# Shaping a nanobody against a ChrR-like cupin

An arginine on one strand of the target, a ChrR-like cupin domain-containing protein from Pedobacter ginsenosidimutans, forms salt bridges with two aspartates of the starting nanobody. Nearby, the nanobody's CDR2 pairs with the target's last strand, while CDR3 lies along its N-terminal stretch. All structures and binding effects here come from computation, not experiment.

Target sequence: MKYQHIKPEDFIWMESEIGIQTARFSDFGVIMSVVRGKKGTTSKSHSHSEGSYIFIVSGKVKIDEFILEPGTAGACRPGAGHYQQTFLEDSEYIVCRSAKDSITLEEV

Starting nanobody: QVQLQESGGGLVQAGGSLRLSCAVSGSIASSYNVGWYRQAPGKQREFVASIDFDGFLIYRDSVKGRFTISRDNAKNTVYLQMNSLKPEDTAVYYCNAKLYKRGRGPSKTDYWGQGTQVTVSS

Computed backbone of the complex, before any changes:
């Protein structure tokens, strides 16, 4: 079957950091992540091995010096250096990456 | 209930390799993520690497490229292959399992193993 979906009640939500929740849907060689962030939360610096496309669904998210509002699409290059995100409002976005992606956490 | 048993620790010279195993047993029908943490004397326990239920990988920067985490679901065992070991990798290594339920928000139960000593001599 060429089509797949997941219902909201069937996601597995992980609190990846305090104030940041993530659920992943992975099929056909792509990971789609749904990310929720509470206003005032700043993520730990990290990097991804694969490039990504991001779409802001709601709220307002600052990624490094950029402020992203709903409807904004973005892309990050594979292996891009450390970047940090801050949720200026309660926010939700989706991000898609290759299923081969991995995260490297920056030491503090 | 879930039990974790680490094995594979030992004494090795710098530049050497070890493979740690974490055998997961008990009621494991839930989705679970497995992580390795380590603690040296007088220091806080620190994250090393993890593999999520869907295969997603996370590494601590200082071990990326030297350590590889992998999962054998048929054996309910997670491995940490540690190559190019350095004296600063000396620690007790702990396995952690985080069990999650499906739903509209997060839920998590943590389980920890007893630890296995890794000593890297210079």
């Amino acid at each position: 079957m060429k089509y797949q979906h997941i219902k909201p009640e069937d996601f597995i939500w992980m609190e990846s950091e305090i104030g940041i929740q993530t659920a992943r849907f992975s099929d056909f060689g792509v990971i789609m992540s749904v990310v929720r962030g509470k206003k005032g939360t700043t993520s730990k610096s990290h990097s991804h091995s694969e490039g990504s496309y991001i779409f802001i669904v709601s709220g307002k998210v600052k990624i490094d010096e950029f402020i992203l509002e709903p409807g904004t699409a973005g892309a990050c290059r594979p292996g891009a250096g450390h970047y940090q995100q801050t949720f200026l409002e309660d926010s939700e976005y989706i991000v898609c990456r290759s299923a081969k992606d991995s995260i490297t956490l920056e030491e503090v | 209930q879930v039990q974790l048993q680490e094995s594979g620790g030992g004494l090795v010279q710098a530049g050497g390799s070890l493979r740690l195993s974490c055998a997961v047993s008990g009621s494991i029908a839930s989705s679970y993520n497995v992580g390795w943490y380590r603690q040296a004397p007088g220091k806080q326990r620190e994250f090393v690497a993890s593999i999520d239920f869907d295969g997603f990988l996370i590494y601590r920067d200082s071990v990326k490229g030297r350590f590889t985490i992998s999962r054998d679901n048929a054996k309910n065992t997670v491995y940490l292959q540690m190559n190019s070991l350095k004296p600063e990798d000396t620690a007790v290594y702990y396995c952690n399992a985080k069990l999650y339920k499906r739903g509209r928000g997060p839920s998590k139960t943590d389980y920890w193993g007893q630890g296995t000593q890794v000593t890297v001599s210079s």

Numbering runs sequentially along each chain, without an antibody scheme. Residues belong to the nanobody unless marked as the target's. Each variant is built on and compared with the template, the best design so far.

## What does valine in place of Ser31 do, with lysine in place of Asn33?

Prediction: The variant underperforms badly in silico, with no reliable pose. The original CDR1 residues only graze target Ile12 and Met14, respectively, so lost contacts hardly explain the drop.

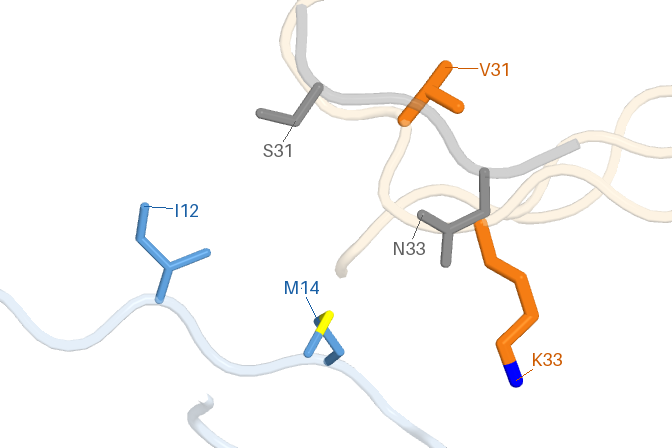
Valine in place of Ser31 and lysine in place of Asn33 near target Ile12 and Met14, with old side chains gray, new ones orange and target residues blue. Each close-up shows one of several predicted models, with close polar atoms joined by dashes; the discussion ignores those that don't recur across predictions.

## How about methionine in place of Phe56 and lysine in place of Gly103?

Prediction: Modelled binding is sharply reduced, and the pose is uncertain. In the template, Phe56 of CDR2 rests against target Arg24, Ile31 and Asp101 through Ile103. Gly103 of CDR3 makes backbone hydrogen bonds to target Glu9, Phe11 and Trp13, a close approach that may leave no room for lysine.

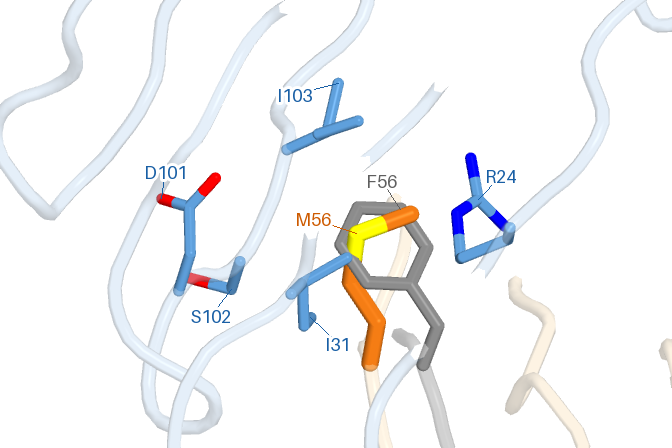
Methionine in place of Phe56, beside target Arg24, Ile31 and Ile103.

## What follows from isoleucine in place of Tyr100 and leucine in place of Arg104?

Prediction: Computed affinity is far lower, and no dependable complex emerges. Both swaps are in CDR3, where Tyr100 covers target Ile12 and Met14, and Arg104 lies against target Pro8 and salt-bridges target Glu9. Isoleucine lacks the broad ring and leucine has no polar group, so either could be responsible.

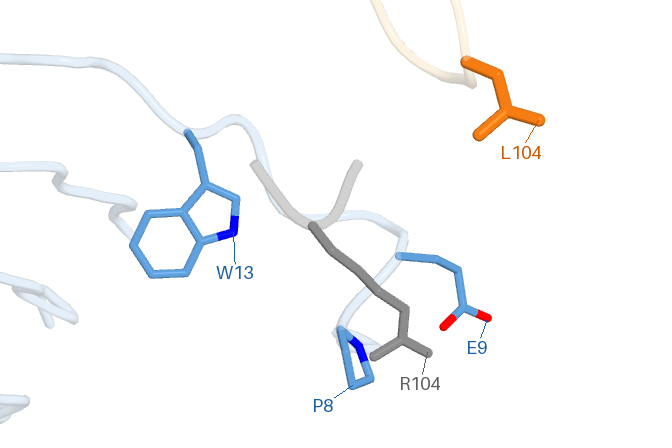
Leucine in place of Arg104, overlaid on the template's pose near target Pro8, Glu9 and Trp13.

## What about asparagine in place of Phe56 and tryptophan in place of Lys101?

Prediction: This pair greatly underperforms in silico and finds no convincing placement. Polar asparagine may be a poor substitute for a ring touching target Ile31 and Ile103. Lys101 in CDR3 merely brushes target Phe11 and Ile12, so the part tryptophan plays is unclear.

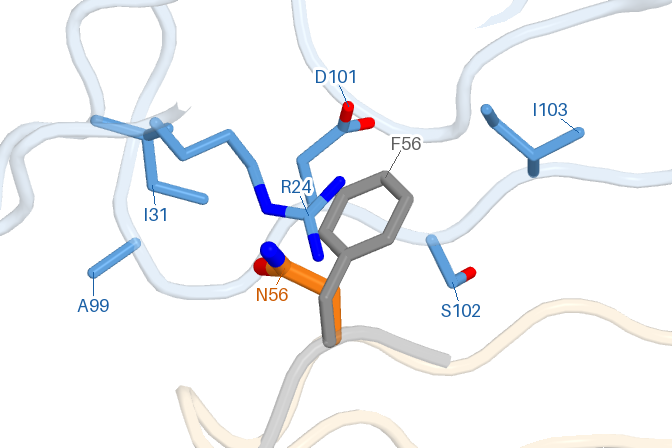
Asparagine in place of Phe56, overlaid on the template's pose near target Arg24, Ile31 and Ile103.

## How does proline in place of Leu57 fare, with asparagine in place of Arg104?

Prediction: Modelled binding is much reduced, with no trustworthy pose. Leu57 pairs backbone to backbone with target Ile103, and proline, which lacks an amide hydrogen, tends to disrupt such strand pairing. Asparagine may also be too short to lie against target Pro8 and Glu9.

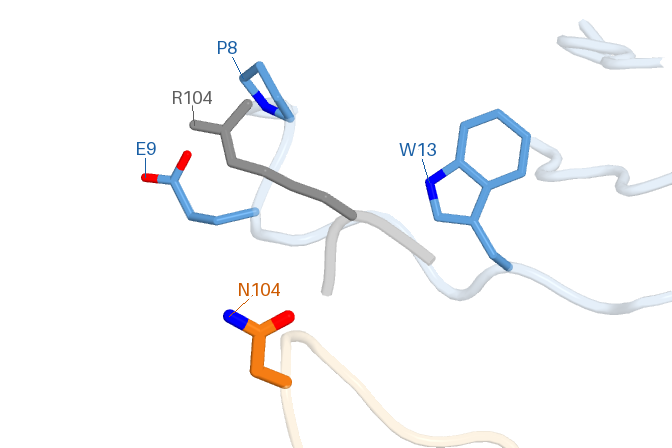
Asparagine in place of Arg104, overlaid on the template's pose near target Pro8 and Glu9.

## What comes of glutamate in place of Asp52 and tyrosine in place of Gly103?

Prediction: Expected affinity is far lower, and the binding mode is unresolved. Glutamate keeps the charge that Asp52 in CDR2 offers target Arg24, though at a longer reach. Tyrosine is the more drastic swap, plausibly crowding the spot where CDR3 meets the backbone of target Glu9 and Phe11.

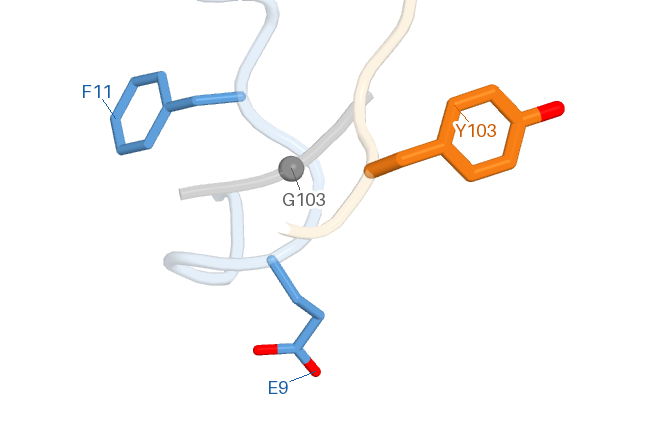
Tyrosine in place of Gly103, overlaid on the template's pose near target Glu9 and Phe11.

## What does leucine in place of Phe56 do, with threonine in place of Leu57?

Prediction: The variant outperforms the template in silico, and both swaps carry forward. Leu56 touches less than the ring did, keeping target Asp101 and Ile103. Thr57 preserves the backbone pairing with target Ile103 and adds a hydrogen bond to target Ser102, suggesting that a hydroxyl suits this strand edge. Elsewhere, Lys64 gains contact with target Thr104, while Arg102 loses its hydrogen bond to target Asp10.

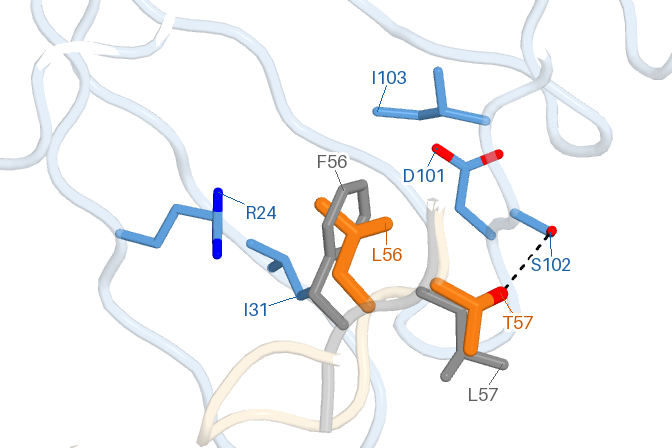
Leucine in place of Phe56 and threonine in place of Leu57, beside target Asp101, Ser102 and Ile103.

## How about tyrosine in place of Phe53 and leucine in place of Arg104?

Prediction: Computed binding is strongly reduced. Position 53 in CDR2 trades packing on target Ile12 and Met14 for a hydrogen bond to the backbone of target Arg24. Leu104 settles against target Trp13 and Gln21, giving up arginine's contacts with target Pro8, Glu9 and Arg36. The interface seems to shift, and its new contacts apparently fail to compensate.

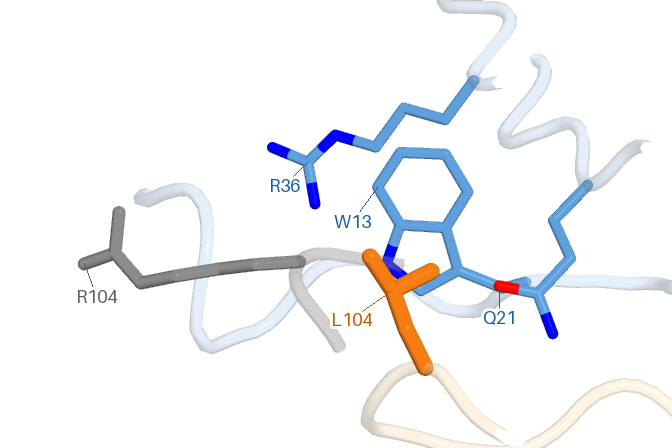
Leucine in place of Arg104 near target Trp13, Gln21 and Arg36, with the template laid onto the variant's pose.

## What follows from tyrosine in place of Leu56 and glutamate in place of Pro106?

Prediction: Modelled affinity is much lower, without a credible pose. Tyrosine brings bulk and a hydroxyl to where Leu56 meets target Asp101 and Ile103. Pro106 in CDR3 leans on target Trp13 and Gln21, and a flexible, charged glutamate may suit that surface less than a rigid, nonpolar ring.

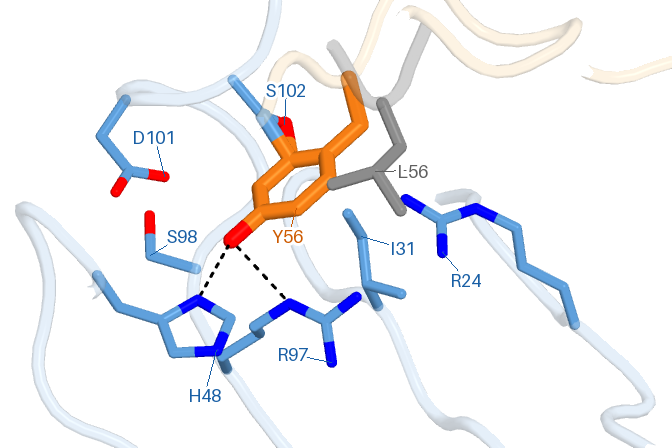
Tyrosine in place of Leu56, beside target Arg24, Ile31 and Asp101.

## What about leucine in place of Phe53 and arginine in place of Tyr59?

Prediction: The variant underperforms heavily in silico, and its placement is doubtful. Leucine offers less surface than Phe53 to target Ile12 and Met14. Tyr59 in CDR2 binds target Ile103 and Leu105 through its backbone, which arginine could also do, so the contacts reveal little about that swap.

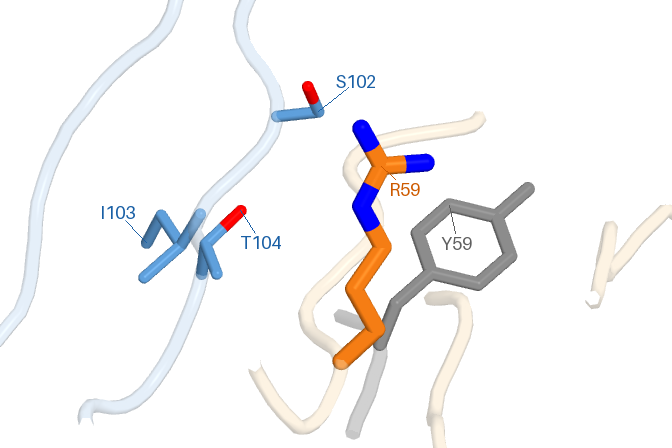
Arginine in place of Tyr59, beside target Ser102, Ile103 and Thr104.

## How does leucine in place of Phe53 fare, with tyrosine in place of Leu56?

Prediction: Expected binding is severely reduced, again with no firm pose. The swaps disturb two CDR2 packing sites, one on target Ile12 and Met14, the other on target Asp101 and Ile103. Each has already appeared in a losing pair, but neither has been tested alone.

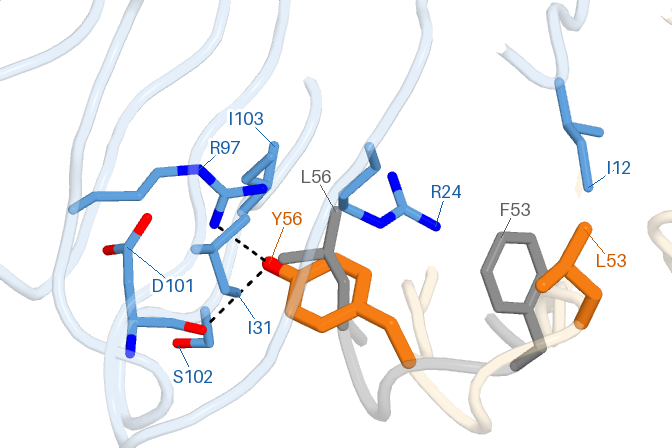
Leucine in place of Phe53 and tyrosine in place of Leu56, near target Ile12, Arg24 and Ile103.

## What comes of threonine in place of Ile58 and serine in place of Gly103?

Prediction: Computed affinity is far lower, and no pose is well supported. Ile58 in CDR2 nestles against target Ile103 and Leu105, a greasy patch that threonine would probably cover less well. Even serine may be too much at position 103, if bonding to target Glu9 and Phe11 needs glycine's backbone freedom.

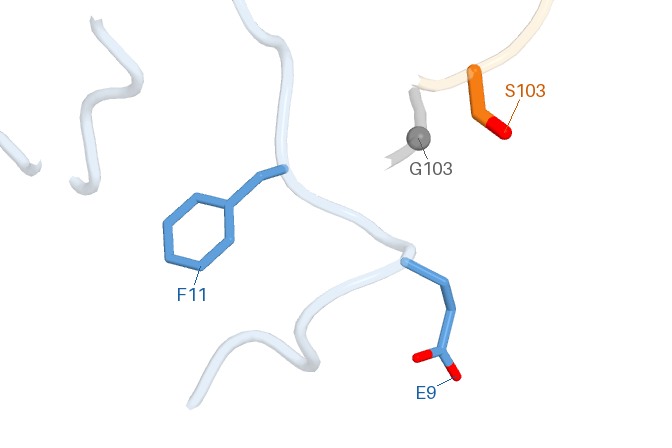
Serine in place of Gly103, overlaid on the template's pose near target Glu9 and Phe11.

## What does tyrosine in place of Asp52 do, with tyrosine in place of Lys108?

Prediction: Modelled binding is improved, and the template takes on both swaps. Position 52 exchanges its salt bridge with target Arg24 for packing against that arginine and target Met14, both good partners for an aromatic ring. Thr57 adds a backbone hydrogen bond to target Ser102, and Pro106 reaches target Met14. Position 108 in CDR3 makes no lasting contact before or after, so Tyr52 is the likelier contributor, though it is not isolated.

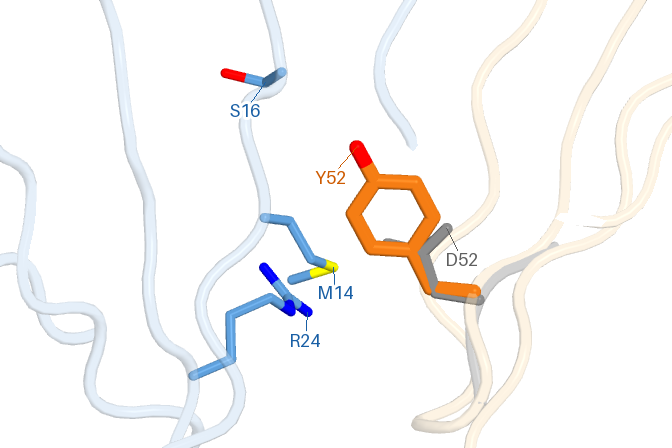
Tyrosine in place of Asp52, beside target Met14, Ser16 and Arg24.

## How about phenylalanine in place of Leu56 and lysine in place of Thr57?

Prediction: The pair underperforms by a wide margin in silico. Phe56 keeps leucine's contacts, which now include target Arg24, and also touches target Ser102. Lys57 still pairs with target Ile103 but loses threonine's hydrogen bonds to target Ser102, which may matter more than the added packing.

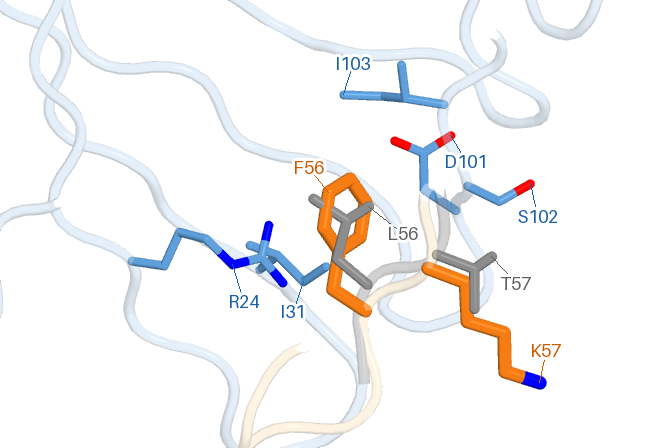
Phenylalanine in place of Leu56 and lysine in place of Thr57, beside target Arg24, Ser102 and Ile103.

## What follows from methionine in place of Arg102 and tyrosine in place of Pro106?

Prediction: Expected affinity is much lower. Met102 in CDR3 touches target Asp10 and Ile12 as arginine did, but offers no positive charge to this acidic stretch. Tyr106 gains a hydrogen bond to target Glu15 and loses target Met14, while Arg104 stops packing against target Glu9. These modest changes leave the size of the drop unexplained, though losing proline may loosen the loop.

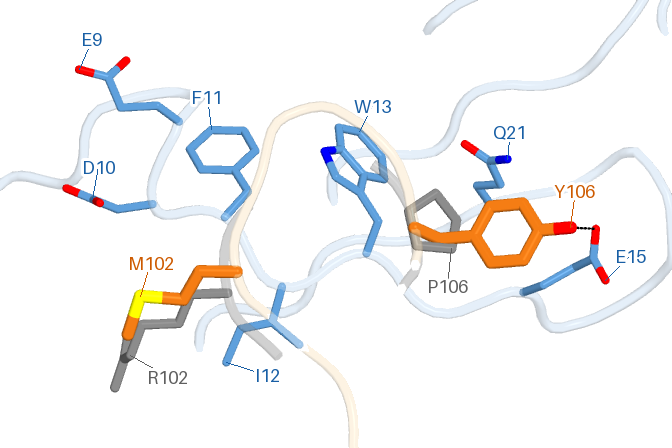
Methionine in place of Arg102 and tyrosine in place of Pro106, near target Asp10, Ile12, Trp13 and Glu15.

## What about arginine in place of Lys101 and tyrosine in place of Gly103?

Prediction: Computed binding is greatly reduced. Arg101, like lysine, hardly reaches the target. Tyr103 loses all of glycine's backbone hydrogen bonds and only skims target Glu9, while neighbouring Arg104 lets go of target Pro8 and Glu9. A side chain at 103 appears to pry the loop away, which would fit the earlier losses there.

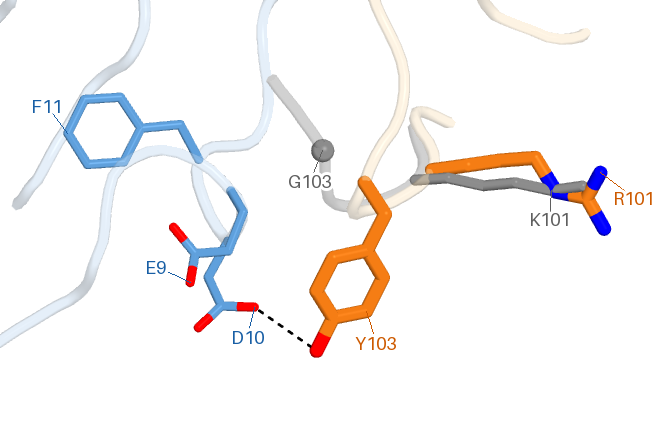
Arginine in place of Lys101 and tyrosine in place of Gly103, near target Glu9, Asp10 and Phe11.

## How does isoleucine in place of Tyr52 fare, with lysine in place of Arg104?

Prediction: Modelled affinity is lower, though less drastically than in the other losses. Ile52 still meets target Met14 and Arg24, with a smaller surface. Lys104 keeps the backbone hydrogen bond to target Arg36 and adds one to target Trp13, but loses target Pro8 and the salt bridge to target Glu9. Positive charge alone may not be what this position needs.

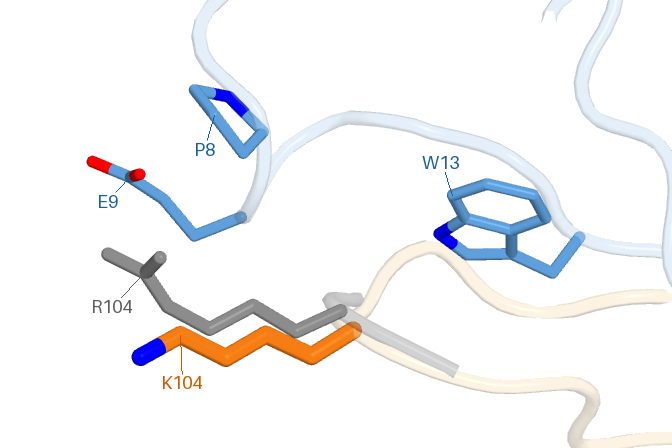
Lysine in place of Arg104, beside target Pro8, Glu9 and Trp13.

## What comes of phenylalanine in place of Leu56 and leucine in place of Thr57?

Prediction: Restoring these two starting residues underperforms sharply in silico. Phe56 again adds contact with target Ser102, while Leu57 keeps only the backbone pairing with target Ile103. Both losing pairs at these positions give up the hydrogen bonds to target Ser102, but both also contain Phe56, so the effects cannot be separated.

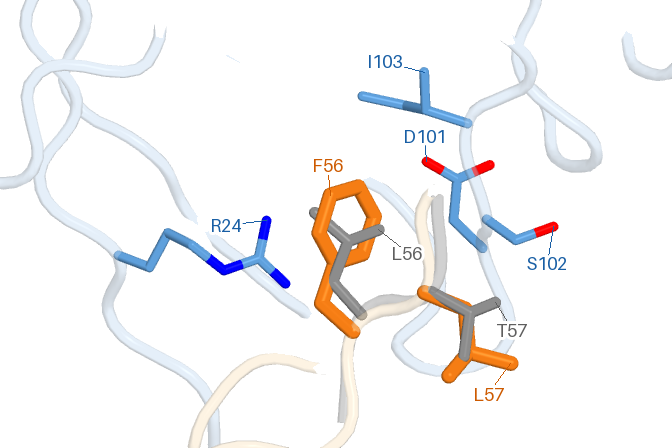
Phenylalanine in place of Leu56 and leucine in place of Thr57, beside target Asp101, Ser102 and Ile103.

## What does proline in place of Ser31 do, with histidine in place of Arg104?

Prediction: Expected affinity is higher, and both swaps are kept. Pro31 sits against target Ile12, which serine only grazed. His104 retains the packing on target Pro8 and Glu9 and the backbone hydrogen bond to target Arg36, without the salt bridge. That bridge therefore looks dispensable, and a flat, polar group may be what suits this spot. The gain could come from either swap.

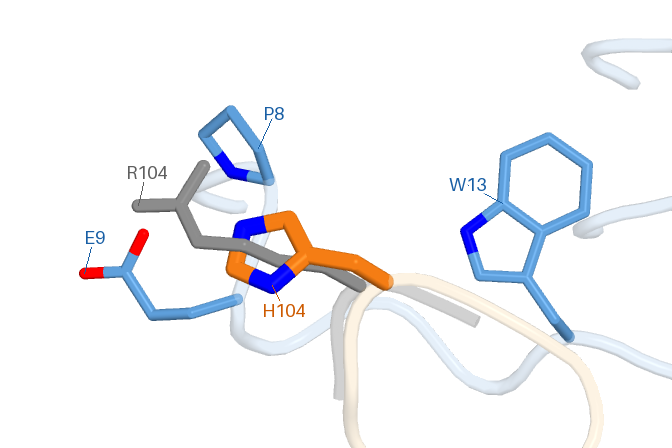
Histidine in place of Arg104, beside target Pro8, Glu9 and Trp13.

## What does this target want from a binder?

The last variant is the best overall, carrying Pro31, Tyr52, Leu56, Thr57, His104 and Tyr108. Its predicted binding is greatly improved over the starting nanobody's, and its interface is modelled with confidence.

Final nanobody: QVQLQESGGGLVQAGGSLRLSCAVSGSIASPYNVGWYRQAPGKQREFVASIYFDGLTIYRDSVKGRFTISRDNAKNTVYLQMNSLKPEDTAVYYCNAKLYKRGHGPSYTDYWGQGTQVTVSS

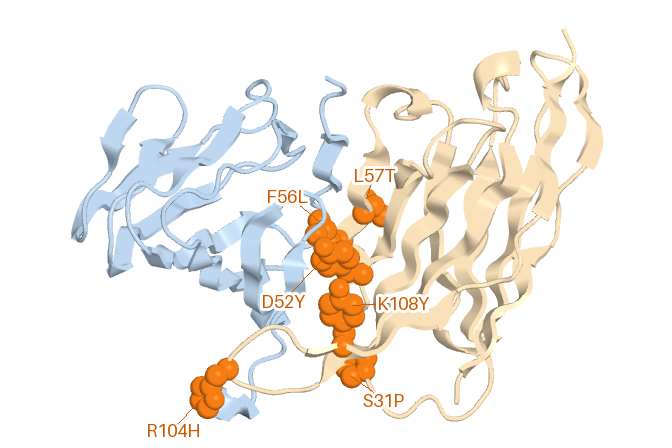
The final complex, with the target pale blue, the nanobody pale orange and side chains that differ from the start as orange spheres.

The predictions favor a binder that pairs with the target's last strand. Thr57, Tyr59 and Asp61 bond to the backbone of target Ile103 and Leu105, and threonine also bonds to target Ser102. Leu56 and Ile58 supply aliphatic packing, while framework Arg60 and Ser62 hold target Glu107.

Around target Ile12 and Met14, the models favor rings: Pro31, Tyr52, Phe53 and Tyr100. Target Arg24 takes packing from Tyr52 and Leu56 and a salt bridge from Asp54. In the final complex, Ser50 and Tyr52 also hydrogen-bond to target Glu17.

In CDR3, the favored arrangement is Arg102 beside target Asp10, glycine at 103 against the target backbone, a flat polar side chain at 104 on target Pro8 and Glu9, and proline at 106 against target Trp13.

The predictions argue against any side chain at 103, replacing Phe53 or Pro106, leucine at 104, and giving up the leucine and threonine at 56 and 57. Because every variant carries two swaps, these preferences are inferences from pairs.